Side-chain changes in a nanobody against the chaperone SpaK

The site on SpaK, an SPI-1 type III secretion chaperone from Enterobacterales, posed a mixed chemical problem: a binder had to cover a hydrophobic patch while accommodating the acidic side chains and exposed backbone around it. All structures and binding effects described here were computed, and none was measured.

Target sequence: MNIDIVSLVRLALVESGCDESLLGDFDAHSTISLDFENSPSLLISMVDDNVWIWSKICEAHETILRNNASAILEKIMGGCQFSITEQLQLTENEGYLELRGMVHPGYLESSQRFADALDEFFSHQEDFLRLIR

Starting nanobody sequence: EVQLVESGGGLVQPGGSLTLSCAASGSTSSIKKMAWYRQAPGKKRELVAGINILGSINYMDSVKGRFTISRDNAKNSVYLQMNSLRAEDTAVYYCAASDGVFTKGYDYWGQGTLVTVSS

Modelled complex:
């Protein structure tokens, strides 16, 4: 079954009272961006029929990992409910630390369920940024 | 735990103005959005205006151009400036707050403040 992720995102924004202008340019086969003034963008991508929520958190400097390794590990080990693996992934790509979660199908069943995933990811992003400052 | 306290309600003549205030206290750092709802006797509670930490603002159609919602981040407070008041604006006004940005509902509610628009 094909997921109309654009519609899920648009409905979640409208139902929550967010501006639809947060949406960048997109189609169903590319990355959807929710762009914020003072936070990293939330990115939503379809990869092999799976939906990912992810973000480029910050530039990957060695001192970030060295100074914060214990706290980062505890945060990741704390889990993530919307993720099919029950955790978020932290990776380095193209000079950035990226936080990623693959969305469990149950969170794709309605805009309200998808909004739950978006809120959880946003909260994790905020926590991570406070942790590594 | 978040507590919300509304103030500024009262009796006003049609065409008049009031400013409602809502102060949040307690665990306020988690608040992502705040709103004003109202409930007139015999009617369902309805969203009047909302504002979130991303800067999004929304109004119900009947108050657009007359009401303005604003937020003071330092005080964890939200305000509703109500101008050109009409009899149909008579209601108990409730402040609401949520820990989520993208979810529809609100987790915390005040006790309400009465606004009466009458000659």

Residues were numbered sequentially along each chain, without an antibody numbering scheme. In the starting design, binder Phe102 in CDR3 sat among the target's hydrophobic residues, with Ile53 and Leu54 of CDR2 alongside. Each variant was made from, and compared with, the best design so far, called the baseline.

The first variant had arginine in place of Leu54 and leucine in place of Asn58, both in CDR2. Leu54 had rested against target Phe36 and Phe122, while Asn58 had only grazed target Gly17. Of the two designs, the baseline was by far the better predicted binder. The variant could not be placed reliably on the target. A charge beside the aromatic rings may have been costly, but the two changes were not separated.

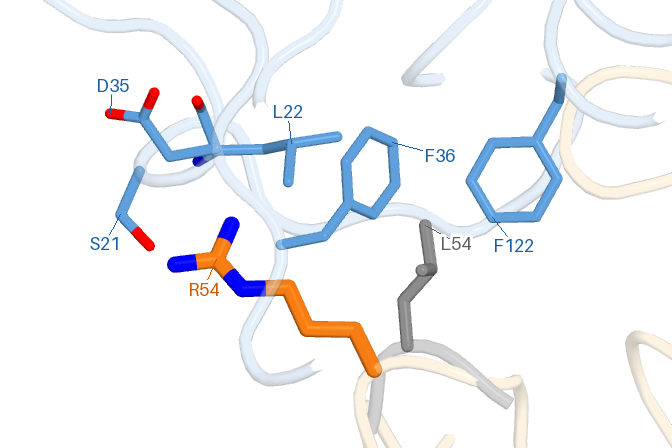
Arginine (orange) in place of binder Leu54 (gray), with target Leu22, Asp35, Phe36 and Phe122 in blue. Each close-up shows one of several predicted models, with close polar atoms joined by dashes; a bond that most other predictions lack is treated as absent in the text.

In CDR3, lysine was put in place of Gly100 and proline in place of Lys104. Gly100 had lightly touched target Asp119, and Lys104 had brushed target Glu15, Ser16 and Gln112. This variant was predicted to bind about as well as the baseline, which was kept. Lys100 lay against target Asp119 and Pro104 against target Glu15. Losses elsewhere may have offset these contacts: binder Phe102 left target Phe36, and binder Thr103 left target Ala115 and Asp116.

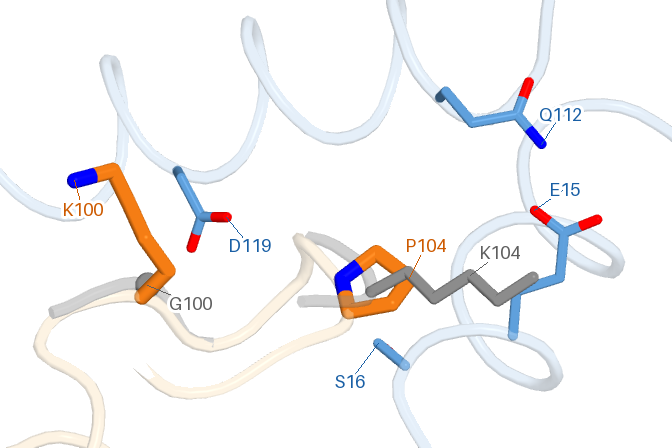
Lysine and proline in place of binder Gly100 and Lys104, with target Glu15, Ser16, Gln112 and Asp119.

The next variant combined serine in place of Lys32 in CDR1 with phenylalanine in place of Leu54. Both old residues had contacted target Phe122; Lys32 had also formed a salt bridge with target Glu126, and Leu54 had touched target Phe36. With these changes, the modelled association seemed to deteriorate sharply. No dependable bound structure emerged. Removal of the salt bridge was a plausible cause, although the serine was not tested alone.

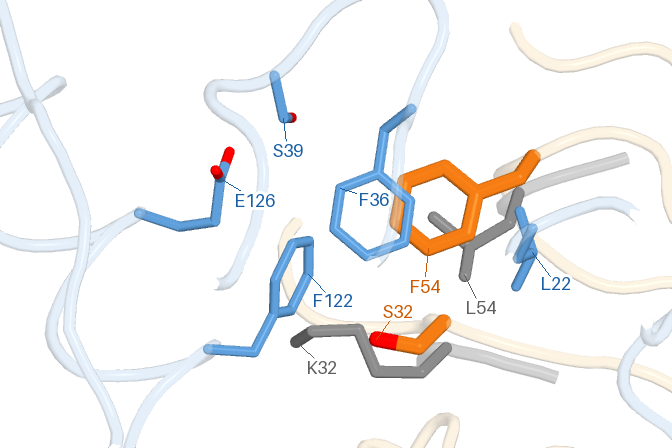
Serine and phenylalanine in place of binder Lys32 and Leu54, with target Phe36, Phe122 and Glu126.

Glutamine in place of Asn58 lengthened a CDR2 side chain that had just reached target Gly17. The change was predicted to be favorable for binding, and the variant became the baseline. Gln58 lightly touched target Ser16 as well as Gly17, while binder Phe102 lost contact with target Leu42. The longer amide may have reached this edge more easily, but such faint contacts explained little.

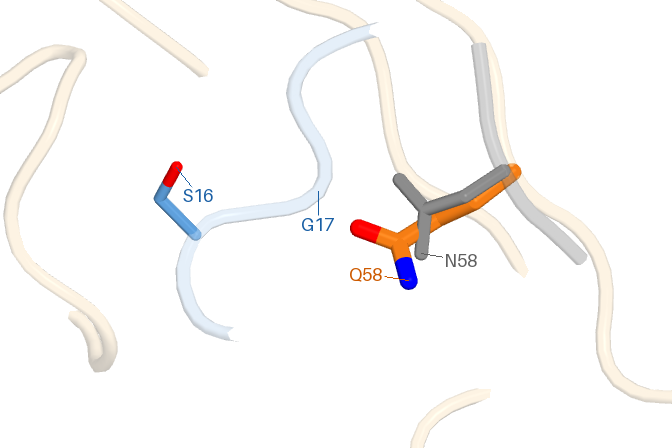
Glutamine in place of binder Asn58, with target Ser16 and Gly17.

Phenylalanine in place of Leu54 was then paired with arginine in place of Thr103 in CDR3. Leu54 had contacted target Phe36 and Phe122; Thr103 had touched target Ala115 and Asp116 and hydrogen-bonded to Asp119. Engineered into the baseline, the pair tightened predicted binding, and both were carried forward. Phe54 kept the aromatic contacts and added target Cys18 and Leu22. Arg103 retained a backbone hydrogen bond to target Asp119 and formed a salt bridge with it. New backbone hydrogen bonds joined binder Phe102 to target Ser16 and binder Lys104 to target Gln112. Broader hydrophobic coverage and charge pairing could each have contributed.

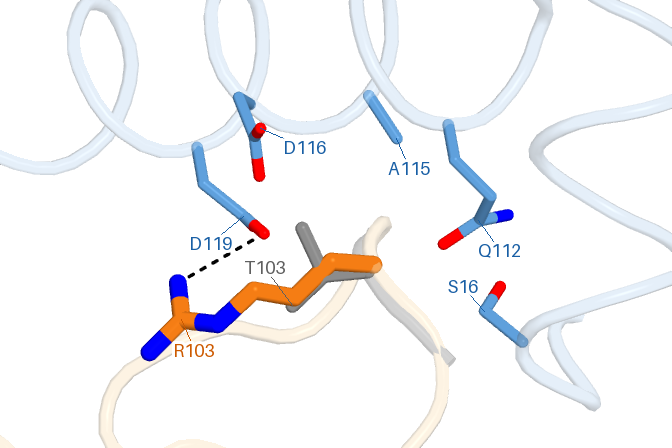
Arginine in place of binder Thr103, with target Gln112, Ala115, Asp116 and Asp119.

Asparagine in place of Gly100 added a side chain where CDR3 had made only marginal contact with target Asp119. Between variant and baseline, the computation strongly favored the baseline. The variant had no credible bound arrangement. This position may have required a backbone shape or clearance that asparagine disturbed, though lysine had been tolerated there alongside Pro104, so size alone was an unlikely explanation.

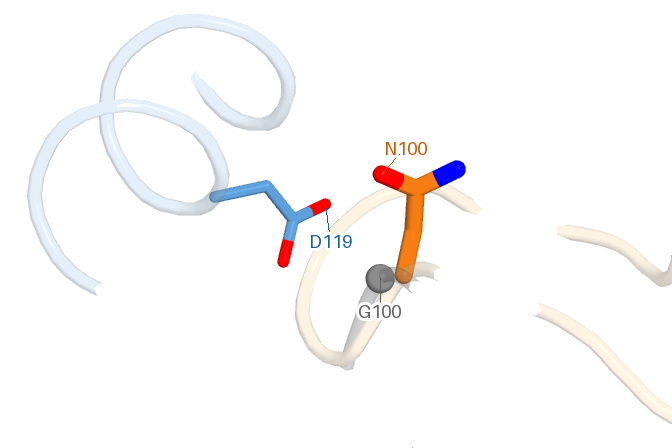
Asparagine in place of binder Gly100, with target Asp119.

Aspartate in place of Asn52 put a negative charge on a CDR2 residue that had skimmed target Gly17 and Cys18. The result was a variant predicted to bind worse, and it was set aside. Asp52 made the same slight contacts, but binder Ser56 lost both its contact with target Cys18 and its hydrogen bond to the backbone of target Asp19. The charge apparently disturbed the neighboring part of the loop.

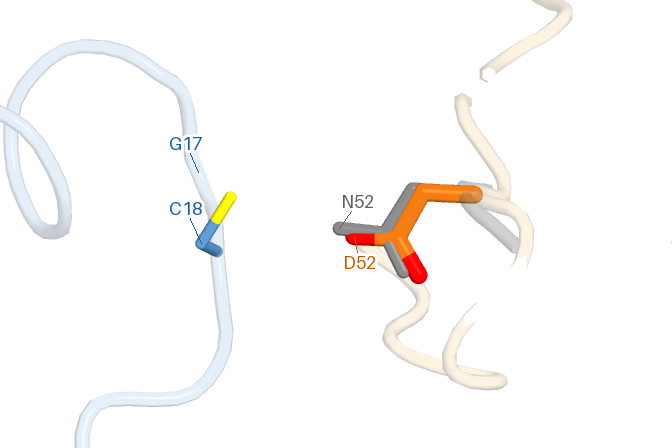
Aspartate in place of binder Asn52, with target Gly17 and Cys18.

Leucine was next put in place of binder Lys104, which had lain against target Gln112 and made a backbone hydrogen bond to it. With leucine, the computed association seemed to weaken. Leu104 touched target Glu15 and Gln112 without that bond. Binder Val101 and Phe102 also lost their backbone hydrogen bonds to target Ser16, and Phe102 parted from target Phe122. A branched hydrophobic residue on this polar rim probably shifted the seating of CDR3.

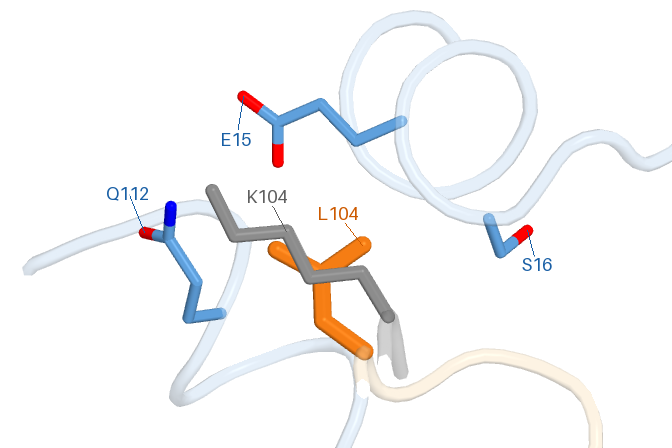
Leucine in place of binder Lys104, with target Glu15, Ser16 and Gln112.

Asparagine in place of binder Gln58 restored the starting residue where glutamine had brushed target Ser16 and Gly17. The change was unfavorable for predicted binding, so glutamine stayed. Asn58 made no persistent contact with the target, and binder Phe102 lost its backbone hydrogen bond to target Ser16. This agreed with the earlier comparison and suggested that the extra reach mattered.

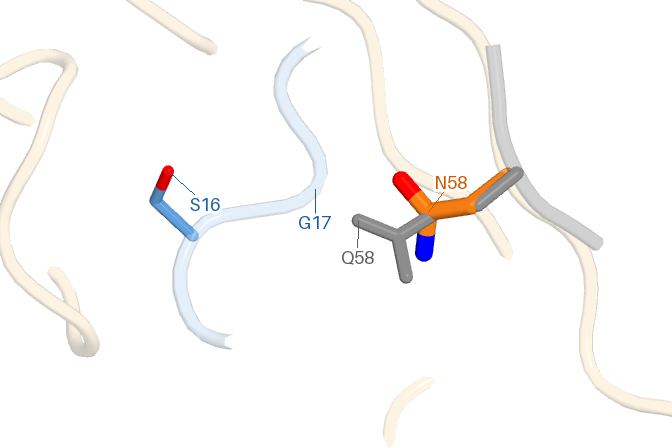
Asparagine in place of binder Gln58, with target Ser16 and Gly17.

Another CDR2 variant had phenylalanine in place of Ser56, which had touched target Cys18 and hydrogen-bonded to the backbone of target Asp19. Introduced into the baseline, the change roughly preserved predicted binding and was not adopted. The ring lay across target Cys18, Asp19 and Leu22, but the serine's hydrogen bond disappeared, as did that between binder Phe102 and target Ser16. Added packing seemed to balance the lost polar contacts.

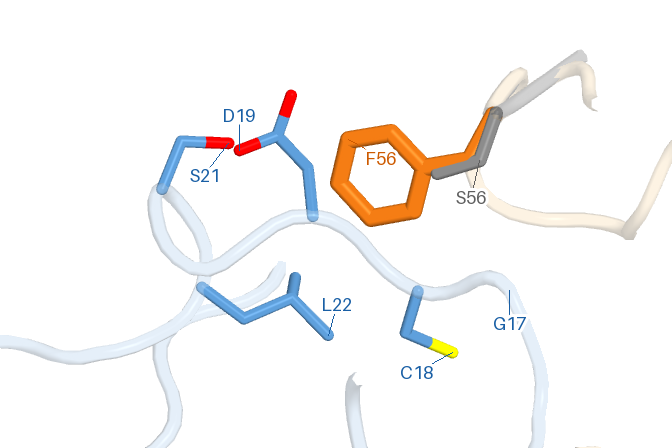
Phenylalanine in place of binder Ser56, with target Cys18, Asp19 and Leu22.

Threonine was returned in place of binder Arg103, which had held target Asp119 through a salt bridge and a backbone hydrogen bond. Of the two, the better predicted binder was the baseline. Thr103 hydrogen-bonded to target Asp119 and touched Ala115 and Asp116, but the backbone bonds from binder Phe102 and Lys104 to target Ser16 and Gln112 were lost. Because binder Phe54 was unchanged, this isolated a benefit of arginine, probably from charge pairing that also positioned the loop.

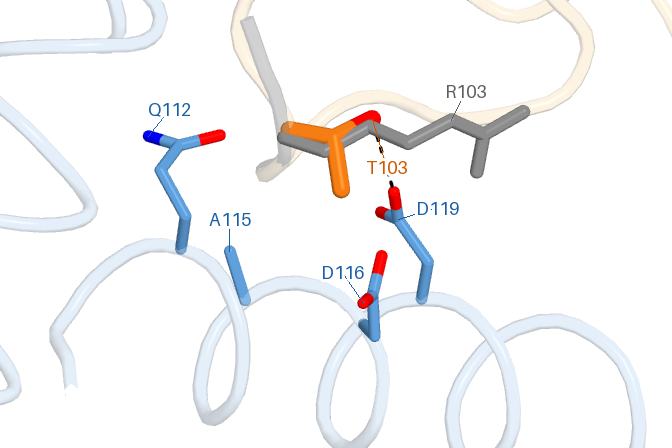
Threonine in place of binder Arg103, with target Gln112, Ala115, Asp116 and Asp119.

Asparagine was put in place of binder Phe102, whose contacts had included target Leu13, Cys18, Leu34, Phe36, Ala115, Leu118 and Phe122. This variant was expected to bind far worse than the baseline. Its position on the target could not be established. A small polar amide presumably could not fill the hydrophobic pocket or repay the cost of shedding water there.

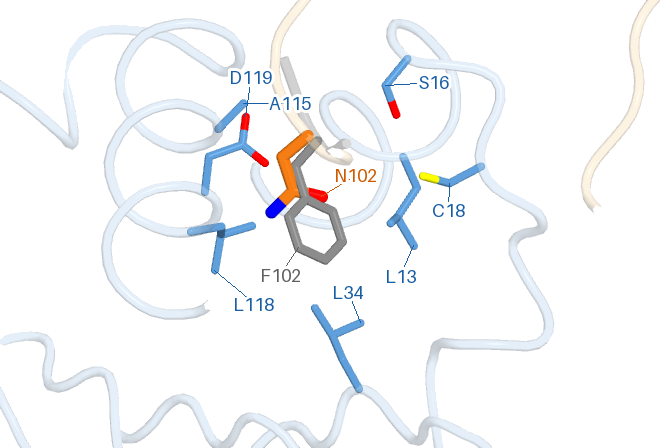
Asparagine in place of binder Phe102, laid onto the baseline's pose, with target Leu13, Cys18, Leu34 and Leu118.

Aspartate in place of binder Ser56 introduced a carboxylate where serine had contacted target Cys18 and hydrogen-bonded to the backbone of target Asp19. With aspartate, the modelled association seemed to improve, and the variant became the baseline. Asp56 kept both interactions and also packed against target Asp19, while binder Lys104 regained contact with target Glu15. Extra packing with the hydrogen bond intact may have outweighed repulsion between the nearby aspartates, although the contacts did not fully explain the gain.

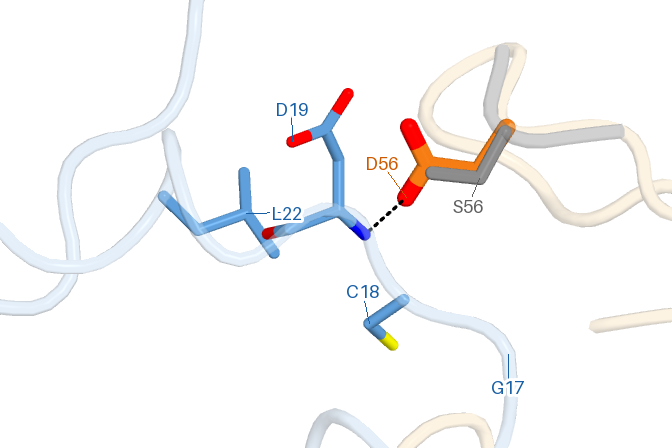
Aspartate in place of binder Ser56, with target Gly17, Cys18, Asp19 and Leu22.

Arginine was put in place of binder Phe54, which had covered target Cys18, Leu22, Phe36 and Phe122. Built into the baseline, the change loosened predicted binding and was dropped. Arg54 hydrogen-bonded to the backbone of target Asp19 and Asp35, but of the former contacts kept only Phe36. CDR3 also lost contacts with target Ser16, Gln112 and Phe122. The new polar bonds apparently did not compensate for the lost hydrophobic coverage.

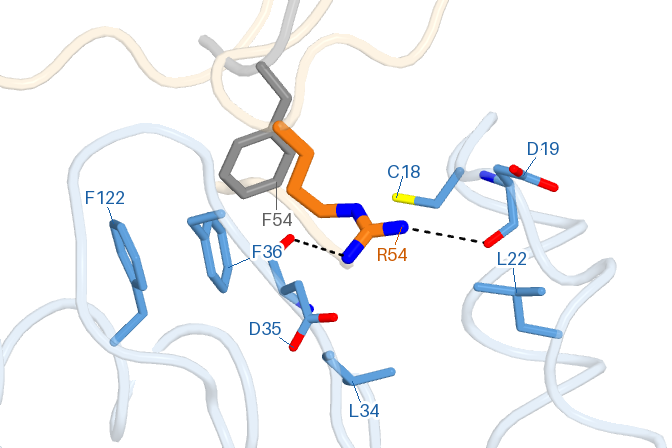
Arginine in place of binder Phe54, with target Asp19, Leu22, Asp35, Phe36 and Phe122.

A further CDR3 variant had leucine in place of Phe102 and asparagine in place of Lys104. Phe102 had occupied the hydrophobic pocket, and Lys104 had touched target Glu15 and Gln112. Together the changes were predicted to be highly unfavorable for binding, and no trustworthy complex was obtained. Leucine may have underfilled the pocket, but the change at position 104 could also have contributed.

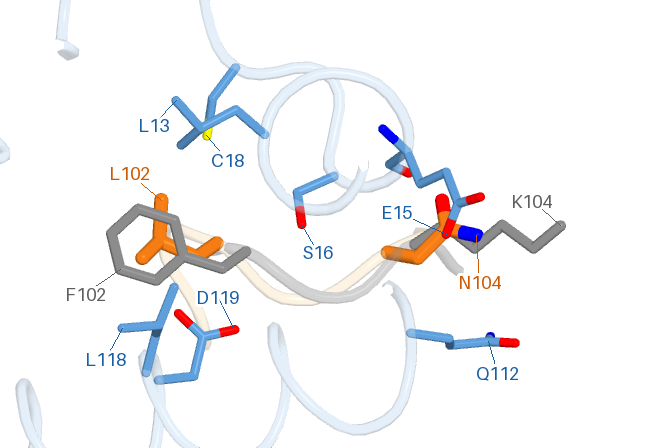
Leucine and asparagine in place of binder Phe102 and Lys104, with target Leu13, Glu15, Gln112 and Leu118.

The best design overall carried phenylalanine in place of Leu54, aspartate in place of Ser56, glutamine in place of Asn58 and arginine in place of Thr103. It was predicted to bind far better than the starting design, and its interface was modelled with confidence.

Final nanobody sequence: EVQLVESGGGLVQPGGSLTLSCAASGSTSSIKKMAWYRQAPGKKRELVAGINIFGDIQYMDSVKGRFTISRDNAKNSVYLQMNSLRAEDTAVYYCAASDGVFRKGYDYWGQGTLVTVSS

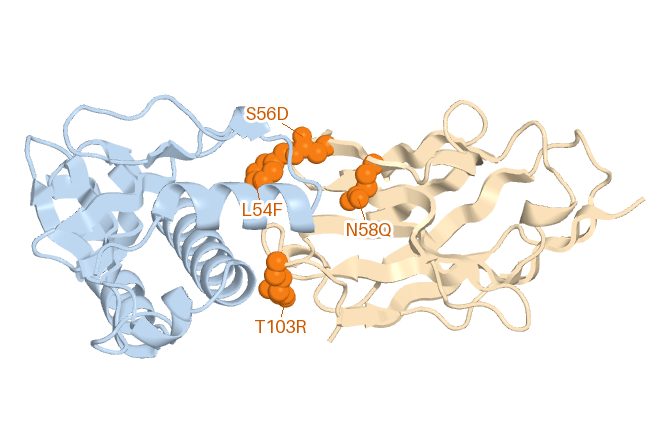
The final complex, with the target pale blue, the binder pale orange and the changed side chains as orange spheres.

The predictions favored a binder with phenylalanine at position 102 to fill the target's hydrophobic pocket, and another at 54 to cover target Leu22, Phe36 and Phe122, although its advantage over leucine at 54 was never isolated. Around this core they favored basic residues facing the acidic rim: binder Arg103 at target Asp119, Lys104 beside target Glu15 and Gln112 and, less certainly, Lys32 at target Glu126. Along the target's Ser16 to Asp19 stretch, they preferred glutamine at binder position 58 and aspartate at 56, which combined packing with a hydrogen bond to the target backbone despite a nearby like charge. The binder changes to avoid were a small polar residue at 102, arginine at 54, leucine at 104, aspartate at 52 and asparagine at 100.